# Substitutions in a nanobody designed against ArsR

The target is an ArsR regulatory protein from Actinomycetes, possibly a single domain of it.

Target sequence: MPEEVLAIINAIGNSARTEMLRHLSSRAMSTRELADAVGVEHSRILRHLAVLEDLDLVVADHPRGQRRGVGRVVLWTTNRKRVEELGRRWTDYATSRRPSSAAQD

Starting nanobody, numbered sequentially along the chain: QVQLVESGGGLVQPRGSLRLSCAASGFVDEILVESWYRQAPGKEREMVSTIFVGTGSTNYSDSVKGRFTISRDNAKNTVYLHMNSLKPEDTAVYYCNASTNYSRPWGQGTQVTVSS

Modelled complex:
């Protein structure tokens, strides 16, 4: 199994991370809003966001290193094109199809 | 890939108003988030306002809430920052930033000076 497909499975093969992607597709949310919406403690939301961000599946409105401070609220959104791209690559592998050429990089 | 050009900076009196523009070009369909940052001399660059392209959600720093408004003209791929009730502490270089699917480009900045 290609490492990329395995990374996709490890990232989205989790119910909490999948629900986070769904919520963040409908509106930008803070980590507290996500914790409430998904029913998962705040520290676990942070770890889930790190996993998703490493694959460019989510985007924050503050750079890393600037997410702390009094009164600072960081909002997140789903990178829908990236989710669609990774979903397509998983589907192509699972069905023994050649990779789609729709994604450009 | 994506280029950002700010405009609209200048010298303005306290309690005055100013509108900044950030025109995006290149692969603009990749833009997810656009933000305004500012940096005063000797200070860290700080987020001022953000607009999320897909959802229309906005975010503001506490220092500008109620005075500044971010908006986006999707047809022109241009983001605006309407600044009202300007104060001397708003004096800074204002930078446009975008987060795309693959990159986080910056503009070159536009100077805003609020002086009595």
């Amino acid at each position: 199994m290609p490492e990329e497909v395995l990374a996709i499975i490890n990232a989205i093969g989790n119910s909490a991370r999948t629900e986070m992607l769904r919520h963040l597709s409908s509106r930008a949310m803070s980590t507290r809003e996500l914790a409430d919406a998904v029913g998962v403690e705040h520290s676990r939301i942070l770890r889930h966001l790190a996993v998703l961000e490493d694959l460019d599946l989510v985007v924050a409105d503050h750079p890393r290193g600037q997410r702390r401070g009094v009164g600072r609220v960081v909002l997140w959104t789903t990178n829908r094109k990236r989710v669609e791209e990774l979903g397509r690559r998983w589907t192509d592998y699972a069905t023994s199809r050649r990779p789609s050429s729709a994604a450009q990089d | 890939q994506v280029q950002l050009v700010e405009s609209g900076g200048g010298l303005v009196q306290p309690r005055g108003s100013l509108r900044l523009s950030c025109a995006a070009s290149g692969f603009v369909d990749e833009i997810l988030v656009e933000s305004w940052y500012r940096q005063a001399p000797g200070k860290e660059r700080e987020m001022v306002s953000t607009i999320f392209v897909g959802t229309g959600s906005t975010n503001y720093s506490d220092s500008v809430k109620g005075r500044f408004t971010i908006s986006r003209d999707n047809a022109k791929n241009t983001v605006y920052l309407h600044m009202n009730s300007l104060k001397p502490e708003d004096t800074a270089v204002y930078y446009c930033n975008a987060s795309t699917n693959y990159s986080r480009p910056w503009g070159q900045g536009t100077q805003v000076t609020v002086s009595s």

All structures and binding outcomes described here come from computational prediction and have not been measured.

## CDR2 and neighbouring CDR1

Step 1 introduces p.Thr55Val and p.Ser57Gln into the binder. Thr55 lies against target Arg27, and Ser57 hydrogen-bonds to the backbone of target Ala28. The predicted effect is positive, and both are carried forward. Val55 only grazes target Ser26, while Gln57 keeps the bond and also rests on Ala28. Its longer side chain may cover this loop better, although the two contributions cannot be separated.

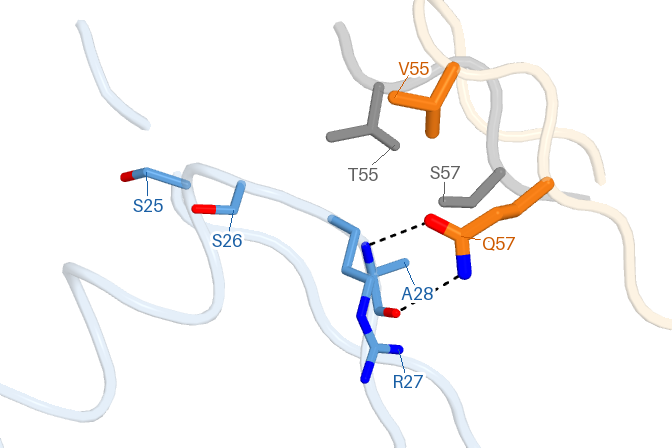
p.Ser57Gln and p.Thr55Val beside target Ser26, Arg27 and Ala28, with old side chains gray, new ones orange and target residues blue. Each close-up shows one of several predicted models, with close polar atoms joined by dashes; the text follows the consensus of the predictions, so the two can differ.

Step 2 makes p.Val28Thr and p.Glu34Met in CDR1 and p.Val53Ile in CDR2, replacing residues with no lasting target contact. The variant ranks higher and becomes the best design so far. The new residues also make no lasting contact, so the interface does not explain the gain.

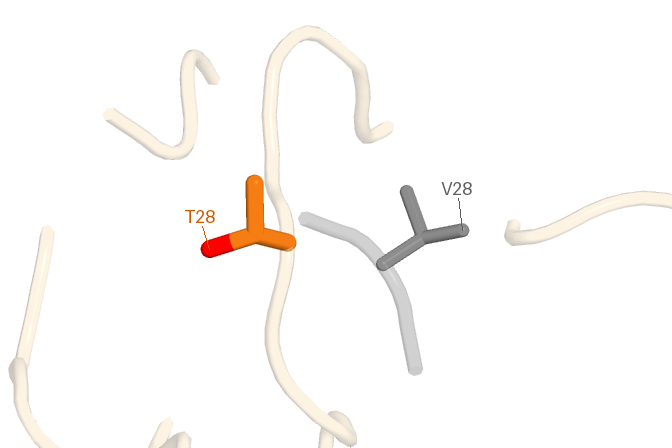
p.Val28Thr, with the old binder laid onto the new pose and no target residue near enough to draw.

Step 3 pairs p.Phe52Met with p.Asn59Lys. Phe52 sits on target Ala28, Asp61, Leu75 and Thr77. Binder Asn59 hydrogen-bonds to target Asp61 and the Val73 backbone, and leans on Leu75. The pair ranks far lower and is discarded. Yet Met52 covers the same patch plus target Trp76, and Lys59 forms a salt bridge with Asp61. Flexible chains may fit here less well than a flat ring and a short amide.

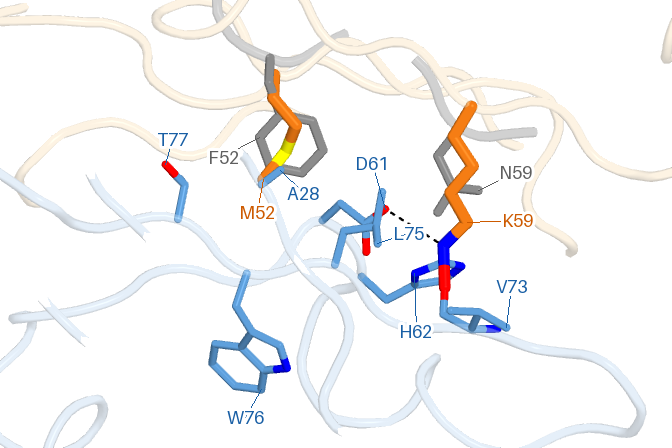
p.Phe52Met and p.Asn59Lys among target Ala28, Asp61, Val73, Leu75, Trp76 and Thr77.

## CDR3 together with CDR2

Step 4 combines p.Gly54Gln, p.Gly56Asn, p.Ser99Lys and p.Asn101Pro. Neither glycine has a stable contact, and Ser99 brushes target Val59. Asn101 bonds to target Asn79 through backbone and side chain, and lies against target Lys81. The predicted effect is positive, and all four are kept. Gln54 just reaches target Arg80, Asn56 stays free, Lys99 rests on Val59, and Pro101 retains the backbone bond and Lys81 contact. Binder Glu30 gains a salt bridge to Lys81, while binder Tyr102 leaves target Glu85. A stiffer CDR3 and better coverage of Val59 could both contribute.

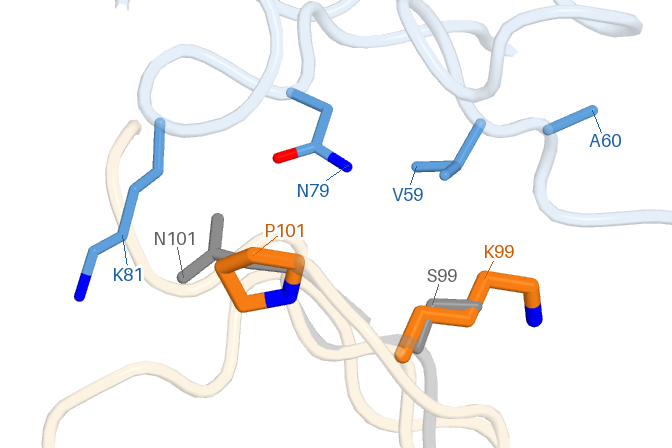
p.Asn101Pro and p.Ser99Lys near target Val59, Ala60, Asn79 and Lys81.

Step 5 tests p.Val55Tyr, p.Gln57Tyr, p.Asn59Trp and p.Pro101Leu. Val55 and Gln57 now line target Arg27, with Gln57 also on Ala28; binder Asn59 holds target Asp61 and Val73, and Pro101 meets target Asn79 and Lys81. The predicted effect is strongly negative, and the set is dropped. No reliable binding mode emerges, perhaps because the added aromatic rings crowd CDR2.

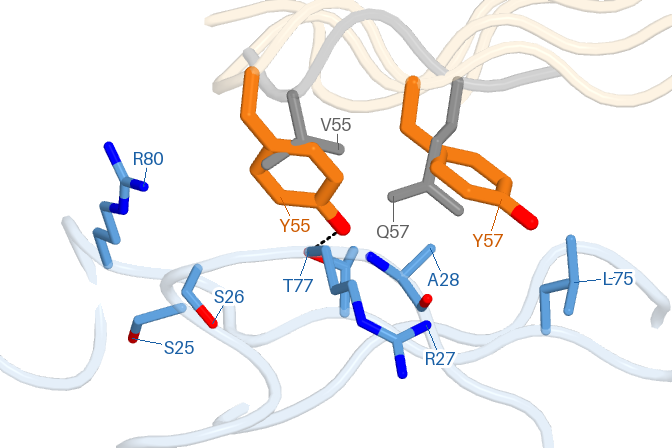
p.Val55Tyr and p.Gln57Tyr near target Ser26, Arg27, Ala28 and Leu75.

Step 6 applies p.Pro101Asn alone, replacing the proline that contacts target Asn79 and Lys81. It ranks lower, so proline stays. Asn101 bonds to Asn79 through its side chain, but the backbone bond and Lys81 contact disappear, as does the salt bridge from binder Glu30. Proline's constrained backbone probably helps hold the loop in place.

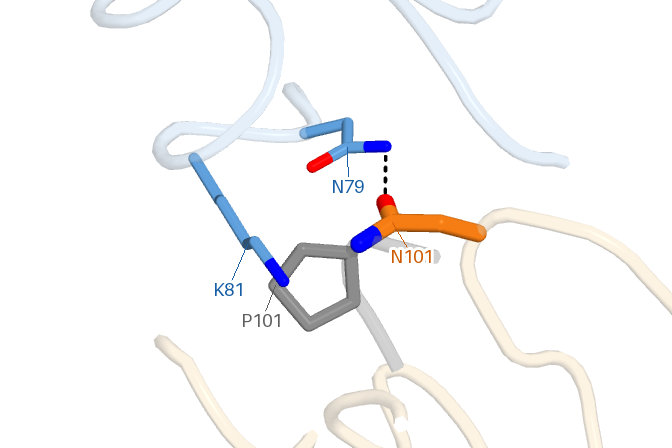
p.Pro101Asn beside target Asn79 and Lys81.

Step 7 brings p.Phe52Leu, p.Pro101Thr and p.Tyr102Arg. Phe52 covers the patch around target Leu75, Pro101 meets target Asn79 and Lys81, and Tyr102 lies on target Lys81 and Asp105. Ranking far lower, the variant is set aside. Leu52 misses Leu75, Thr101 only skims target Asp56 and Asn79, and Arg102 approaches target Arg82. Poorer packing and repulsion between positive charges are both plausible causes.

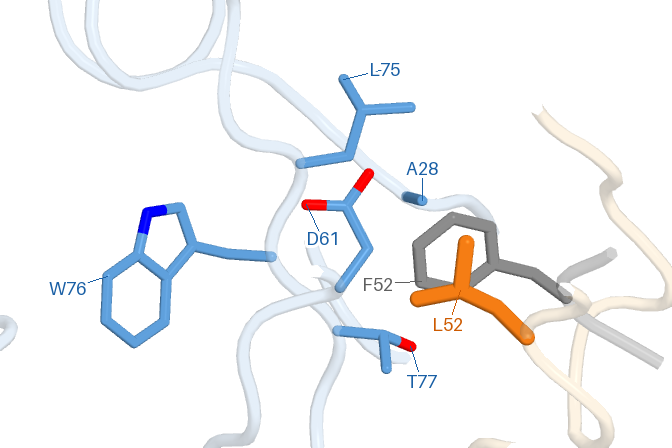
p.Phe52Leu against target Ala28, Asp61, Leu75 and Thr77.

In step 8, p.Asn59Ser replaces the amide bonded to target Asp61 and Val73, and p.Tyr102Thr replaces the ring on target Lys81 and Asp105. The predicted effect is negative, and neither is retained. Ser59 makes only glancing contact with target Asp61 and Leu75, and Thr102 makes no stable contact. Both seem too short to reach the former partners properly.

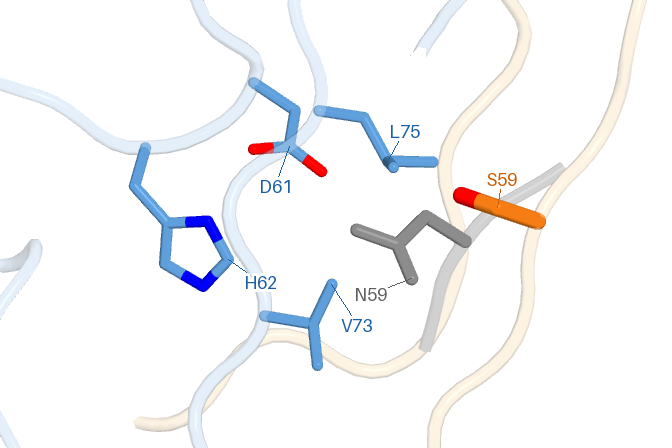
p.Asn59Ser near target Asp61, Val73 and Leu75.

## CDR1 and the loops beside it

Step 9 comprises p.Glu30Gly, p.Leu32Arg, p.Phe52Leu and p.Pro101Leu. Glu30 pairs with target Lys81, Leu32 rests on target Asn79, Phe52 covers target Leu75 and its neighbours, and Pro101 touches Asn79 and Lys81. The variant ranks far lower and is rejected. Its placement on the target is uncertain, but swapping an acid for glycine and adding arginine may disfavor binding near basic Arg80 and Lys81.

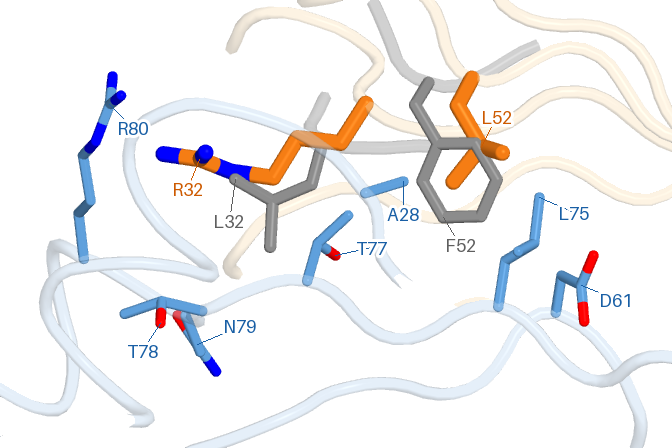
p.Phe52Leu and p.Leu32Arg near target Leu75, Thr77, Asn79 and Arg80.

Step 10 makes only p.Leu32Asn, at the leucine lying against target Asn79. The predicted effect is negative, and leucine remains. Asn32 instead hydrogen-bonds to the backbone of target Thr78, while binder Glu30 loses its salt bridge and binder Tyr102 its packing with target Lys81. The new bond apparently does not repay the loss of nonpolar packing.

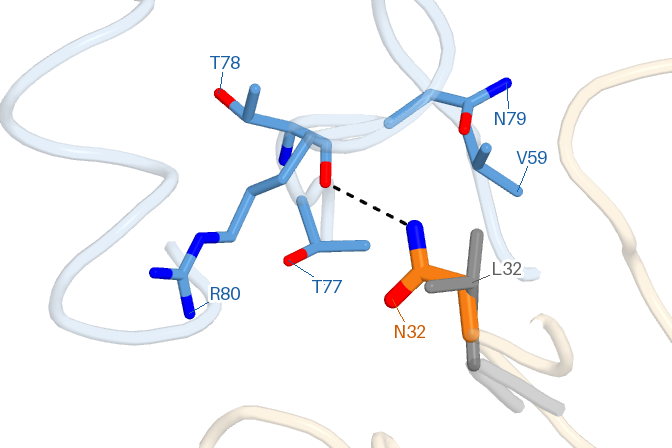
p.Leu32Asn beside target Thr77, Thr78 and Asn79.

Step 11 joins p.Leu32Val, p.Gln57Glu, p.Pro101Glu and p.Arg104Met. Leu32 and Pro101 contact target Asn79, Gln57 lies along target Arg27 and Ala28, and Arg104 grazes target Asp56 and Val59. This combination ranks lower and is not kept. Val32 and Glu101 preserve the old contacts, Glu57 keeps its hydrogen bond but stops packing on Ala28, and Met104 sits free. Binder Glu30 and Tyr102 again lose their salt bridge and packing with target Lys81, which may account for some of the decline.

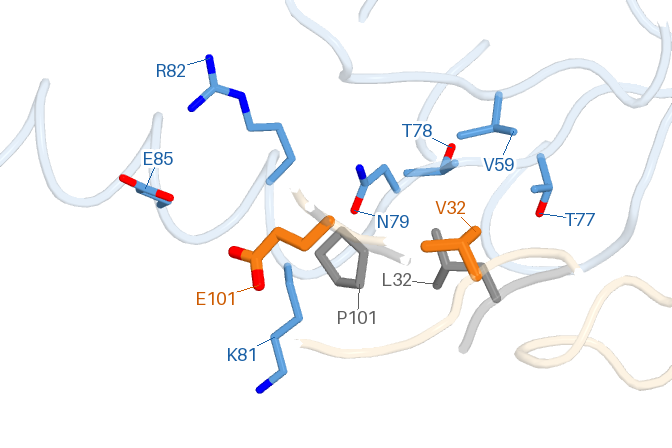
p.Pro101Glu and p.Leu32Val near target Asn79, Lys81 and Arg82.

Step 12 introduces p.Glu30Phe, p.Phe52Asp and p.Asn59Asp. Glu30 pairs with target Lys81, while Phe52 and Asn59 both contact target Asp61 and Leu75. A large negative effect is predicted, and the best design so far stands. The complex cannot be modelled with confidence; the new carboxylates would probably be repelled by Asp61.

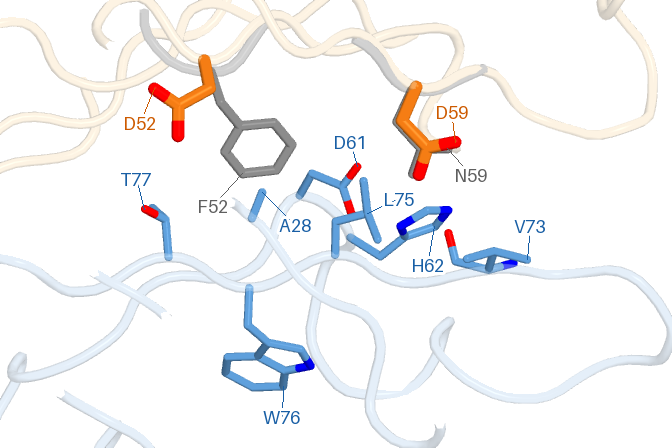
p.Phe52Asp and p.Asn59Asp laid onto the earlier design's pose, near target Asp61, Val73 and Leu75.

## The CDR2 face and CDR3 flank

Step 13 tries p.Thr50Tyr, p.Gln54Trp and p.Gln57Tyr. Thr50 sits against target Asp61, Gln54 brushes target Arg80, and Gln57 follows target Arg27 and Ala28. The variant ranks far lower and is dropped. No dependable pose is found, and the bulky rings may obstruct the close approach of CDR2.

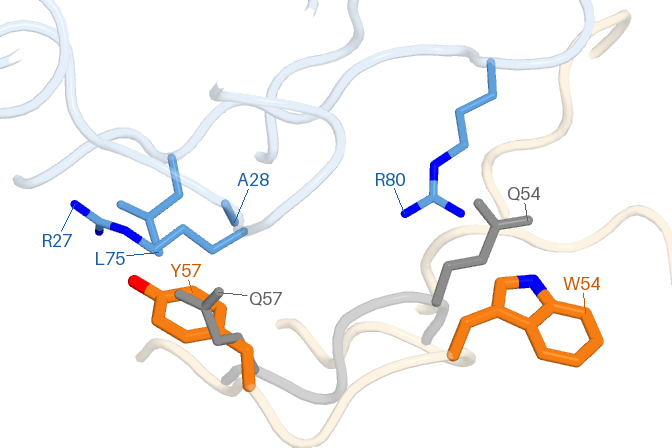
p.Gln57Tyr and p.Gln54Trp laid onto the earlier design's pose, near target Arg27, Ala28, Leu75 and Arg80.

Step 14 couples p.Phe52Met, on the patch around target Leu75, with p.Pro101Thr, beside target Asn79 and Lys81. The predicted effect is strongly negative, so neither is adopted. Both new residues keep the old contacts, although the salt bridge from binder Glu30 is among those lost elsewhere. The resemblance to step 3 suggests that methionine is a poor stand-in for the ring, but it is not tested alone.

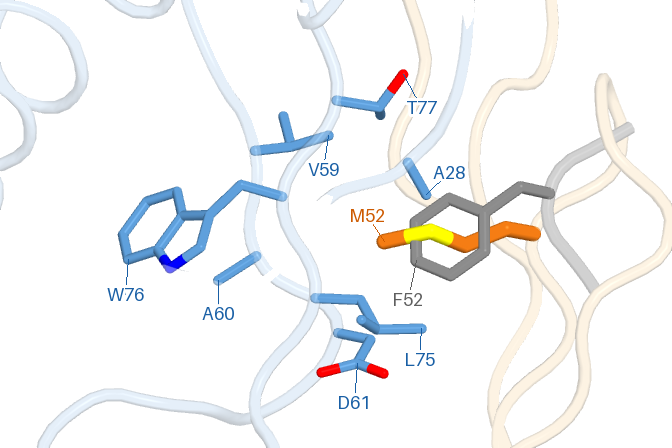
p.Phe52Met among target Ala28, Asp61, Leu75, Trp76 and Thr77.

Step 15 makes p.Gln57Asn and p.Lys99Arg. Gln57 touches target Arg27 and Ala28, and Lys99 lies on target Val59. The pair ranks lower and is discarded. Arg99 still meets Val59 and Asn57 still bonds to Ala28, but the shorter amide misses Arg27, a possible source of the loss.

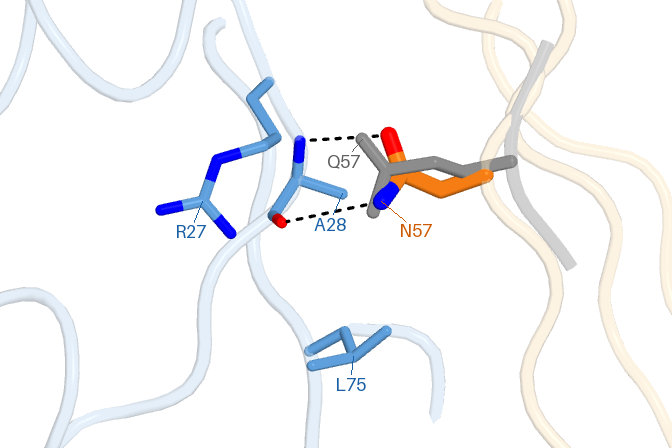
p.Gln57Asn beside target Arg27, Ala28 and Leu75.

Step 16 changes a CDR3 residue with no stable target contact, through p.Ser103Thr. The variant ranks higher and becomes the best design so far. Thr103 also stays clear of the target. However, binder Asp29 takes over the salt bridge to target Lys81 from Glu30, Gln54 hydrogen-bonds to target Arg80, and Tyr102 settles on target Glu85. The branched side chain may act indirectly by adjusting the loop's shape.

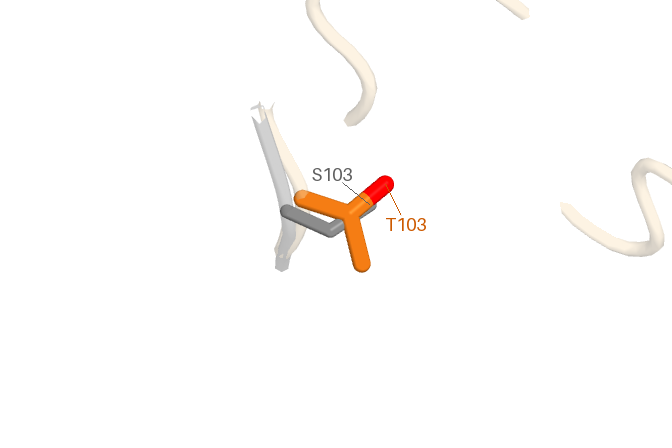
p.Ser103Thr, with no target residue near enough to draw.

Step 17 combines p.Leu32Asn, p.Phe52Glu and p.Pro101Ser. Leu32 and Pro101 contact target Asn79, and Phe52 spans target Ala28, Asp61, Leu75 and Thr77. The predicted effect is strongly negative, and the set is rejected. The binding mode is unresolved; lost nonpolar packing and an acid beside Asp61 are likely contributors.

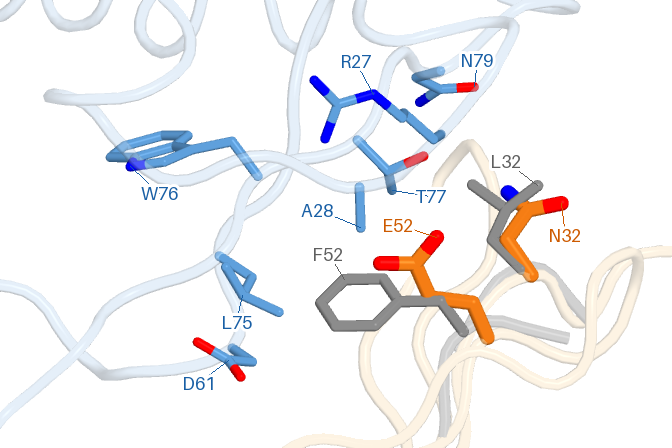
p.Phe52Glu and p.Leu32Asn laid onto the earlier design's pose, near target Asp61, Leu75, Thr77 and Asn79.

Step 18 applies p.Phe52Ser, p.Val55Lys, p.Gln57Asp and p.Pro101Trp. Phe52 and Gln57 contact target Ala28, Val55 rests on target Arg27, and Pro101 meets target Asn79 and Lys81. This variant ranks far lower and is not carried forward. With no trustworthy pose, the cause is uncertain, though serine would leave the patch under Phe52 bare and lysine could repel Arg27.

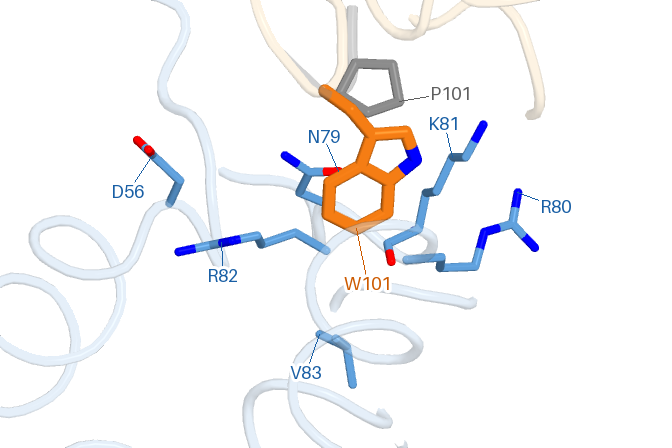
p.Pro101Trp laid onto the earlier design's pose, near target Asp56, Asn79, Lys81 and Arg82.

Step 19 makes p.Gln57Tyr alone, replacing the residue that lies on target Arg27 and bonds to the Ala28 backbone. The predicted effect is strongly negative, and glutamine stays. Tyr57 contacts target Ala28 and Leu75 but gives up both the bond and Arg27. The ring apparently cannot replace a long, slender amide, which may also help explain steps 5 and 13.

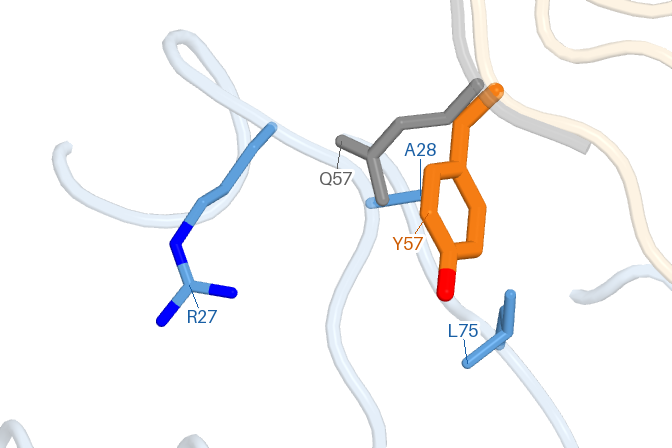
p.Gln57Tyr beside target Arg27, Ala28 and Leu75.

## The interface as a whole

The best design overall comes from step 16 and carries the substitutions of steps 1, 2, 4 and 16. It ranks far higher than the starting nanobody, with a confidently predicted interface.

Final sequence: QVQLVESGGGLVQPRGSLRLSCAASGFTDEILVMSWYRQAPGKEREMVSTIFIQVNQTNYSDSVKGRFTISRDNAKNTVYLHMNSLKPEDTAVYYCNAKTPYTRPWGQGTQVTVSS

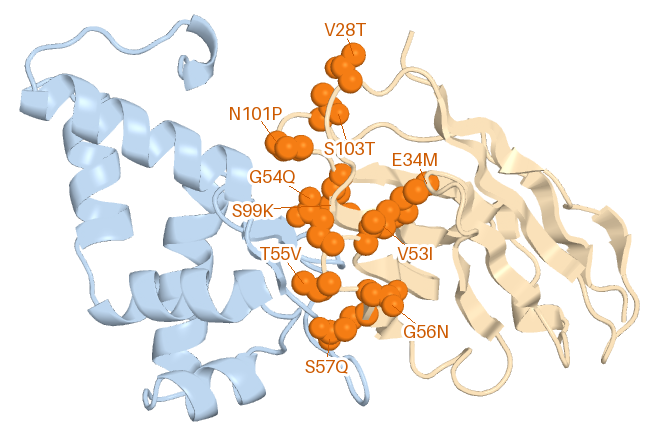
The final complex, with the target pale blue, the binder pale orange and side chains that differ from the start as orange spheres.

The predictions favor a CDR2 with an aromatic ring at position 52 over target Ala28, Asp61, Leu75 and Thr77, although Phe52 is only ever changed alongside other residues. They favor neutral amides nearby: binder Gln57 to reach target Arg27 and the Ala28 backbone, and binder Asn59 to bond with target Asp61 and Val73. Framework residues Tyr37, Glu44, Arg45 and Met47, never substituted, contact the target loop from Asp61 to Gln66.

Around target Asn79 and Lys81, the preferred binder has nonpolar Leu32, rigid Pro101 and a CDR1 acid to pair with the lysine. Binder Tyr102 covers target Lys81 and Glu85, Lys99 lies on target Val59, and Thr103 appears to help indirectly.

The predictions disfavor tyrosine at binder position 57 and asparagine at 32 or 101. Combined substitutions also argue against acids facing target Asp61, positive charges facing its arginines, and added bulk in CDR2. A new hydrogen bond or salt bridge does not by itself ensure better predicted binding.